# Substitutions in a minibinder against an Amigovirus DUF3310 protein

The target was a DUF3310 domain-containing protein from Amigovirus.

Target sequence: MTENYSAGSTVRVKRFDPPKLNDTWGGVEGLVIEDGYKADINGHKVKVTVDPFGAGTRVGMTFILHNLELIEGTVIPDKPEVDEAVEHPAHYGGADNPYEVIKVIEAWGLGFVLGNVVKYVARAGKKPGNSEVQDLKKARDYINRRIEQLEKN

Starting binder sequence: SVSKKTRQKEIKKLKEMYKKIEKGEATKEDFKEFYEFLFEVGDRHWRNRMIAITAETAMDLAEYVLETGKVDEWTLVFIENLIELIKNA

Predicted starting complex, target first:
């Protein structure tokens, strides 16, 4: 039996087989934007608002239905209580810094490469049970890419 | 901000790679070139947070192909997401 998610349903993105995607998208919660889904050769696709930064900004993205799990169903109570409770605990990715790294990247005009350097440095060691080394290696890789860009010119 | 002409060129190239992958015709060299192209998209659109992170996700998926030889099911989905974000930029 295929589960069907109505607009307004709360979902969670399951873990991905490519493990790097889970750094950004695994466990992210969102709201289904449109009733039903569009089936095509790549599966049943669902439009979901997501906030991968935990910054309160939501953007519509397409996800494959089988990678979404339903948290709260088609009968949605009044939004104020659900929004308050769900948004704070479920979307919380940036609460440990009043100057969220995205705001710093924009304010400093860091661009893509240096912005990612700062992103991974700011995140290093803050993810439970992970991989401060992995974050530092990612930051190092972006630094190296910038150096290479400058040396080729 | 990124010009409409540049965004149209980006979308065209994303759609071309989408079709190669869908047909099973994308080579390892195609994915290397695609990775560098996505890097440039992210760099060009750095002020648009969702384009930047989606370009990075597509880069991770291209790298996954280069490392494993497997095209994950999410590859085409995130290419589509990137196209849509650029259209609406």
């Amino acid at each position: 039996m295929t589960e069907n998610y109505s607009a307004g349903s709360t979902v969670r993105v399951k873990r991905f087989d490519p493990p790097k995607l889970n750094d950004t998208w695994g466990g992210v919660e969102g709201l289904v934007i449109e009733d039903g889904y569009k089936a095509d050769i790549n599966g049943h696709k669902v439009k979901v608002t997501v906030d991968p930064f935990g910054a309160g900004t939501r953007v519509g993205m397409t996800f494959i239905l089988h990678n979404l799990e339903l948290i709260e169903g088609t009968v949605i109570p009044d939004k104020p209580e659900v929004d308050e409770a769900v948004e704070h605990p479920a979307h919380y990715g940036g609460a440990d810094n009043p100057y969220e790294v995205i705001k710093v990247i924009e304010a400093w005009g860091l661009g893509f490469v240096l912005g990612n350097v700062v992103k991974y440095v700011a995140r290093a060691g803050k993810k439970p049970g992970n991989s401060e080394v992995q974050d530092l290696k990612k930051a190092r890789d972006y630094i190296n890419r910038r150096i290479e860009q400058l040396e080729k010119n | 901000s990124v010009s409409k002409k540049t965004r149209q060129k980006e979308i065209k190239k994303l759609k071309e790679m989408y079709k190669k992958i869908e047909k099973g015709e994308a080579t390892k060299e195609d994915f290397k070139e695609f990775y560098e192209f996505l890097f440039e998209v992210g760099d060009r659109h750095w002020r648009n947070r969702m384009i930047a992170i989606t370009a990075e996700t597509a880069m991770d998926l291209a790298e996954y192909v280069l490392e494993t030889g497997k095209v994950d099911e999410w590859t085409l989905v995130f290419i589509e997401n990137l196209i849509e974000l650029i259209k609406n930029a």

All structures and binding effects described here came from computation, not from measurement.

## D to E at position 43

The first mutant changed D to E at position 43, in the binder's second helix, where D43 lay against target F112. Predicted affinity rose, and this became the current lead. E43 kept that contact and added a hydrogen bond to target Q149, probably because its extra methylene gave it the reach.

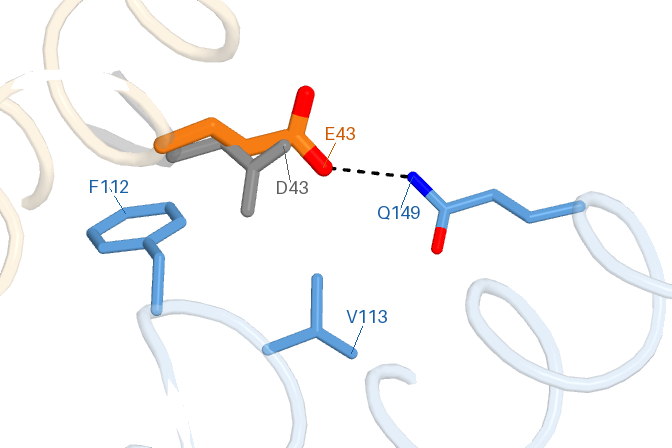
D to E at binder position 43 near target F112, V113 and Q149, with the old side chain gray, the new one orange and target residues blue. In every panel, a dashed line is a polar contact in that particular model; the description keeps to bonds found in a majority of the models.

## T to V at position 57, D to A at position 60

In the third helix, T57 hydrogen-bonded to target W25, while D60 formed a salt bridge with target K138. Replacing them with V and A made predicted affinity fall sharply. No reliable binding arrangement emerged. Losing both polar anchors may have been responsible, but their effects could not be separated.

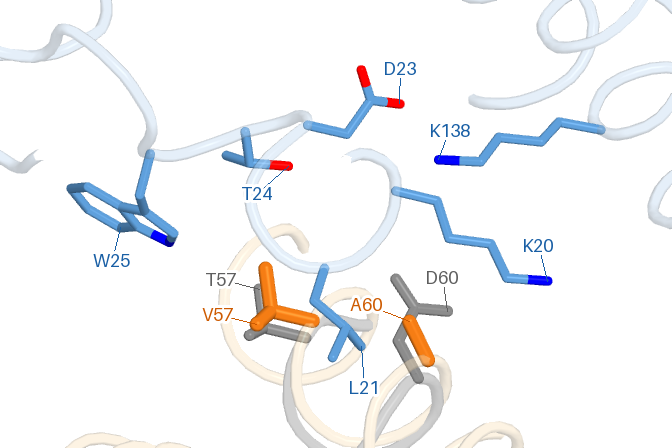
The substitutions at 57 and 60, near target W25 and K138.

## E to D at position 36, E to Q at position 56

Binder E36, in the second helix, paired with target R145. E56, in the third, formed salt bridges with target K119 and K138 and hydrogen bonds with Y120 and Y142. The double mutant scored far below the current lead. D36 kept its pairing, whereas neutral Q56 offered hydrogen bonds to target N116, K119 and Y120 but no salt bridges, making the lost charge the likelier cause.

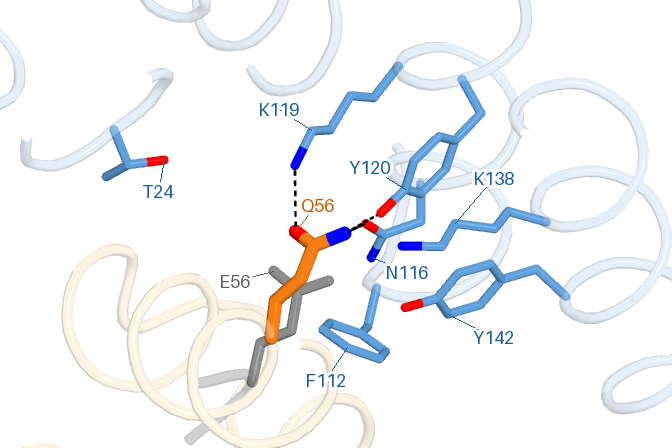
E to Q at position 56, among target N116, K119, Y120 and K138.

## Y to D at position 64

The third helix's Y64 rested on target P18. With D there, predicted affinity was essentially unchanged, and the lead was retained. A new salt bridge to target K20 may have offset the lost ring packing.

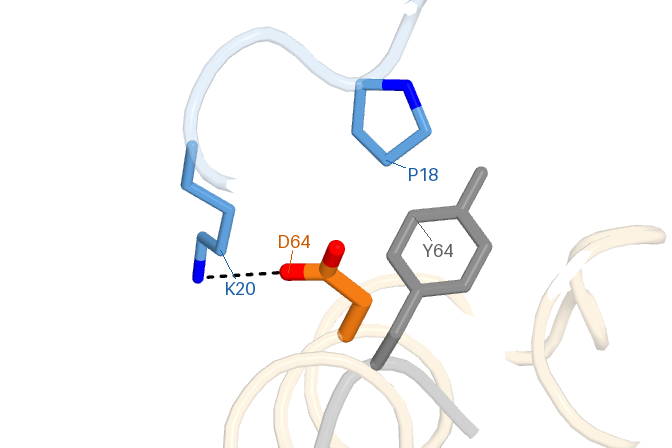
Y to D at position 64, beside target P18 and K20.

## D to I at position 60

Binder D60 paired with target K138 but also sat near the like-charged D23. The I mutant was predicted to bind worse. I60 packed against target K20 and L21, while binder E56 lost its bridge to K138 and binder E63 switched from K20 to K138. Hydrophobic contact apparently could not make up for the disturbed charge network.

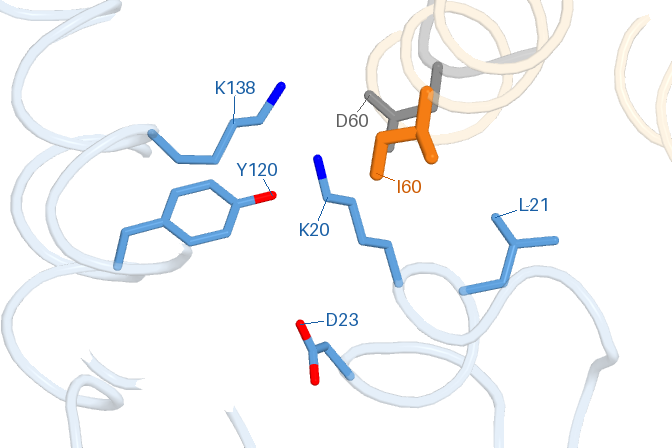
D to I at position 60, near target K20, L21, D23 and K138.

## D to F at position 72, W to S at position 74

Binder loop residue D72 grazed target D17 and P18, and W74, in the fourth helix, packed against target F16, F63, I64 and N67. Together, the substitutions were predicted to destabilize the complex. F72 settled onto D17 and P18, while S74 had only a hydrogen bond to N67. Tiny serine may have left the patch too bare, though F72 could also have been at fault.

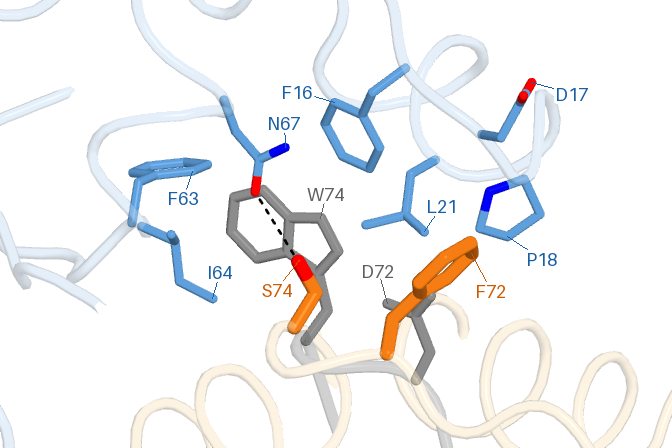
The substitutions at 72 and 74, near target F16, P18 and N67.

## A to L at position 52

In the third helix, A52 touched target F112. The L mutant scored level with the current lead and was not kept. Leucine met the same ring and found no new partner, suggesting that extra bulk had little to offer here.

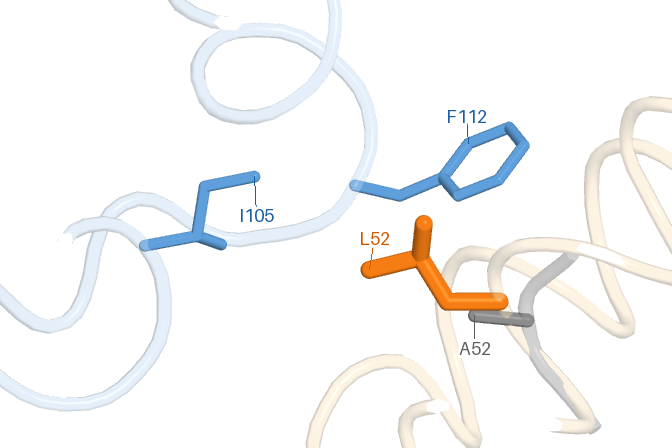
A to L at position 52, near target I105 and F112.

## G to N at position 42, E to D at position 73

Binder G42, in the second helix, brushed target F112, while loop residue E73 lay on target I64 and hydrogen-bonded to H66. With N and D in their places, predicted affinity held about steady, and the lead stood. N42 made no lasting contact, and the shorter D73 lost the hydrogen bond. That bond may have mattered little, or new packing elsewhere may have compensated.

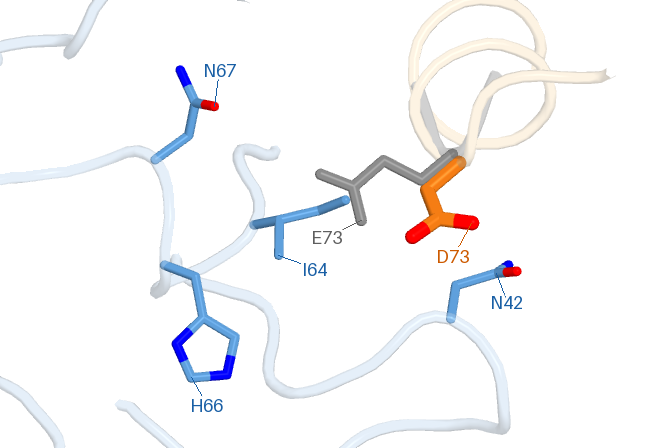
E to D at position 73, near target I64 and H66.

## E to F at position 43, N to S at position 81

Binder E43 engaged target F112 and Q149. N81, in the fourth helix, packed against target M61 and T62 and hydrogen-bonded to the T62 backbone. This mutant was predicted to bind much worse. S81 preserved the backbone bond, but F43 found no stable partner, the binder shifted, and its F39 lost contact with target F112 and V113. A loosened second helix was a plausible cause, although neither substitution was tested alone.

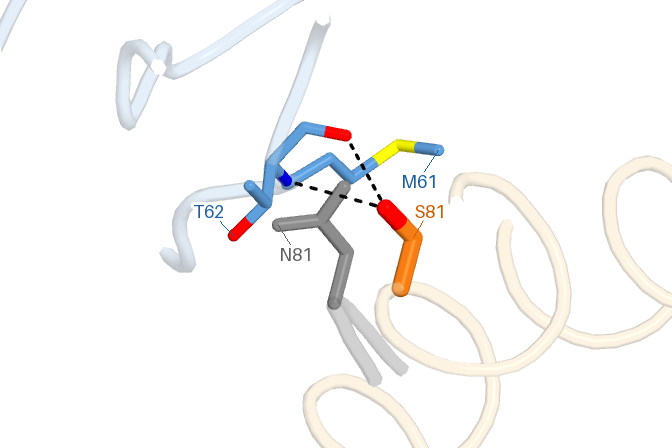
N to S at position 81, beside target M61 and T62.

## R to Q at position 47, E to Q at position 63

Binder loop residue R47 scarcely reached target E106, whereas E63, in the third helix, formed a salt bridge with target K20. Predicted affinity fell when both became Q. Neither glutamine held a steady target contact, and the lost K20 bridge seemed the more probable cost.

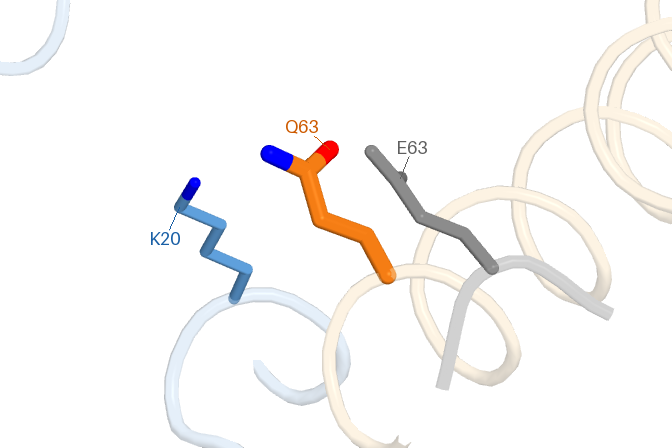
E to Q at position 63, beside target K20.

## I to L at position 53, W to N at position 74

The third helix's I53 nestled among target T24, W25, P52 and F53, while binder W74 covered the patch around target F16 and I64. The pair of substitutions was predicted to stabilize the complex, and the mutant became the current lead. L53 kept the same neighbours. N74 hydrogen-bonded to target N67, as serine had, but also retained packing on F16. That combination may have helped, as might a better fit of leucine.

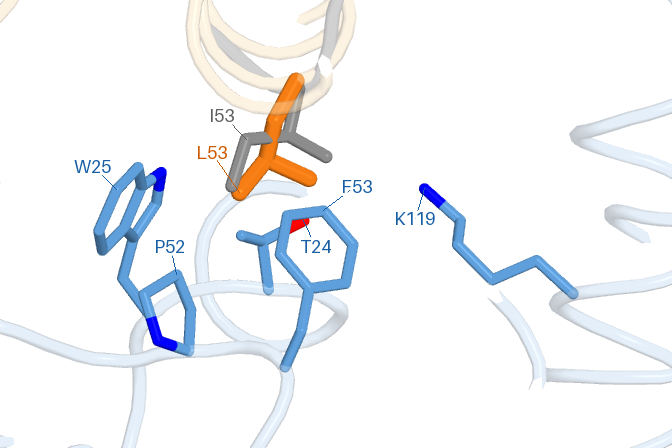
I to L at position 53, among target T24, W25, P52 and F53.

## E to D at position 56, V to E at position 77

Binder E56 engaged target K119, Y120 and Y142, and V77, in the fourth helix, lay on target T62 and I64. The mutant carrying D56 and E77 scored below the current lead. D56 kept the polar bonds and also bridged to K138, but stopped packing on Y142. E77 gave up T62 and paired with target K45. Lost packing may have outweighed the added salt bridges, though the contacts gave no clear explanation.

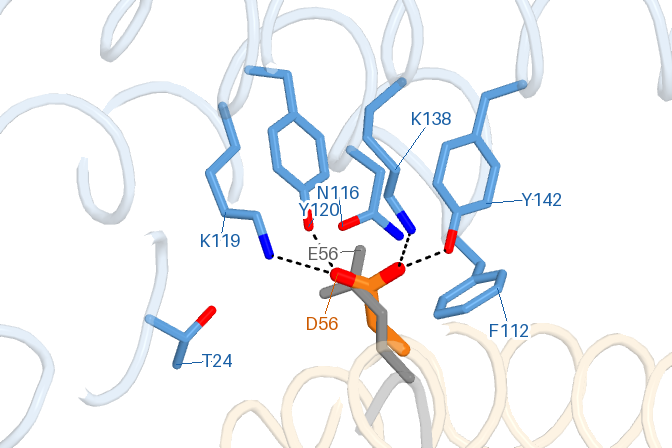
E to D at position 56, among target K119, Y120, K138 and Y142.

## L to V at position 53, L to W at position 85

Binder L53 contacted target T24, W25, P52 and F53, while L85, in the fourth helix, only skimmed target V59 and M61. With V and W substituted, predicted affinity rose, giving a new lead. V53 kept just T24 and F53, and W85 packed onto V59. The large indole plausibly covered surface that leucine could hardly reach, but the gain belonged to the pair.

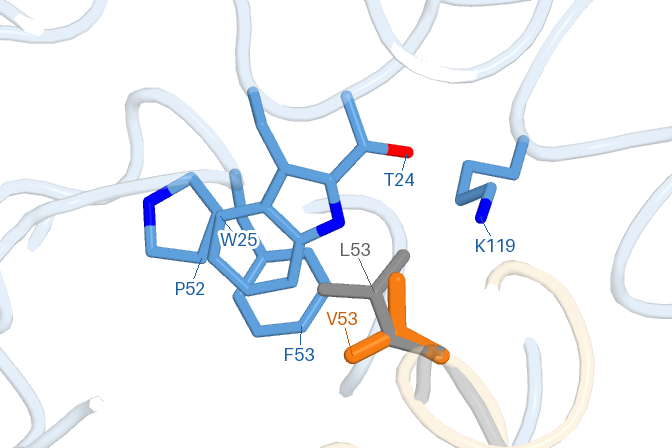
L to V at position 53, near target T24, W25, P52 and F53.

## E to A at position 56

In the current lead, E56 bonded with target K119, K138, Y120 and Y142. Changing it to A was predicted to destabilize the complex severely. A56 merely touched target F112. This single substitution, consistent with the Q and D mutants, suggested that the site needed both glutamate's charge and its length.

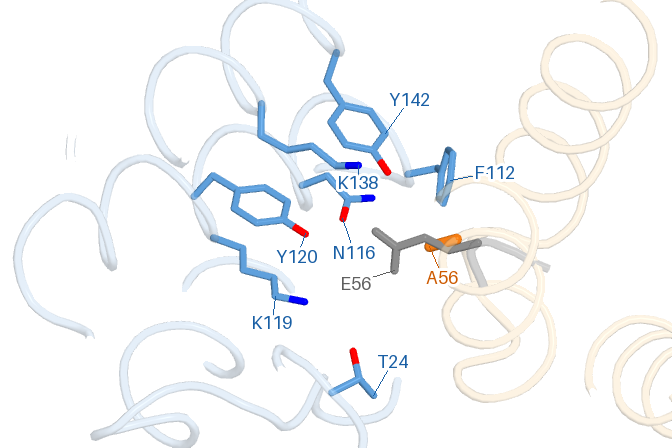
E to A at position 56, near target F112, K119, Y120, K138 and Y142.

## D to L at position 60, W to L at position 85

Binder D60 lay against target K20 and paired with K138, while W85 rested on target V59. The double leucine mutant was predicted to bind worse and was dropped. L60 kept only the K20 packing, and L85 again made marginal contact. As with I60, binder E56 lost its bridge to K138. Either substitution could have contributed.

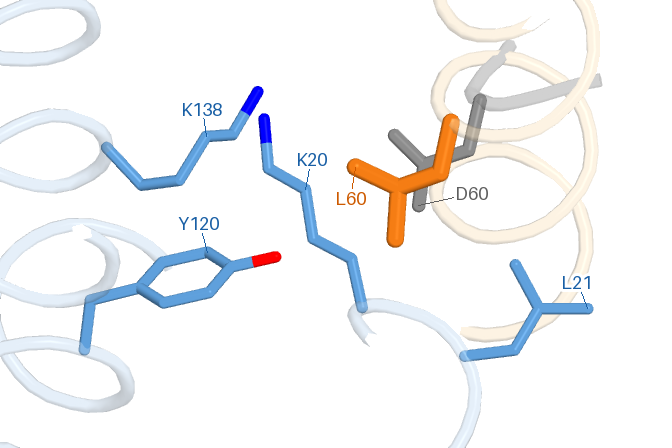
D to L at position 60, near target K20, L21 and K138.

## What the predictions favored

The best design carried D to E at position 43, I to V at 53, W to N at 74 and L to W at 85. It scored far above the starting binder, with a confidently modelled interface.

Final binder sequence: SVSKKTRQKEIKKLKEMYKKIEKGEATKEDFKEFYEFLFEVGERHWRNRMIAVTAETAMDLAEYVLETGKVDENTLVFIENLIEWIKNA

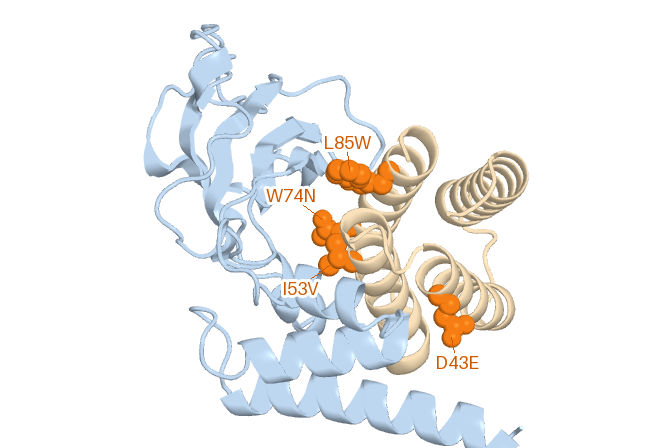
The final complex, with the target pale blue, the binder pale orange and side chains that differ from the start as orange spheres.

The predictions favored acidic side chains facing the target's lysines: above all E56 at K119 and K138, then D60 at K138 and probably E63 at K20. Binder E43 suited target Q149, and T57 kept its hydrogen bond to target W25 in the best design.

Nonpolar packing supported these polar contacts, with binder F39 and W46 on target F112, and M50 and F78 on target M61, although these binder positions were never varied. An aliphatic residue at 53, N at 74 and W at 85 were favored, but only in paired substitutions. Positions 52 and 64 tolerated the replacements tried.

The predictions argued against removing the charge at 56 or placing a hydrophobic residue at 60 and, less certainly, against shortening E56 or putting an aromatic ring at 43.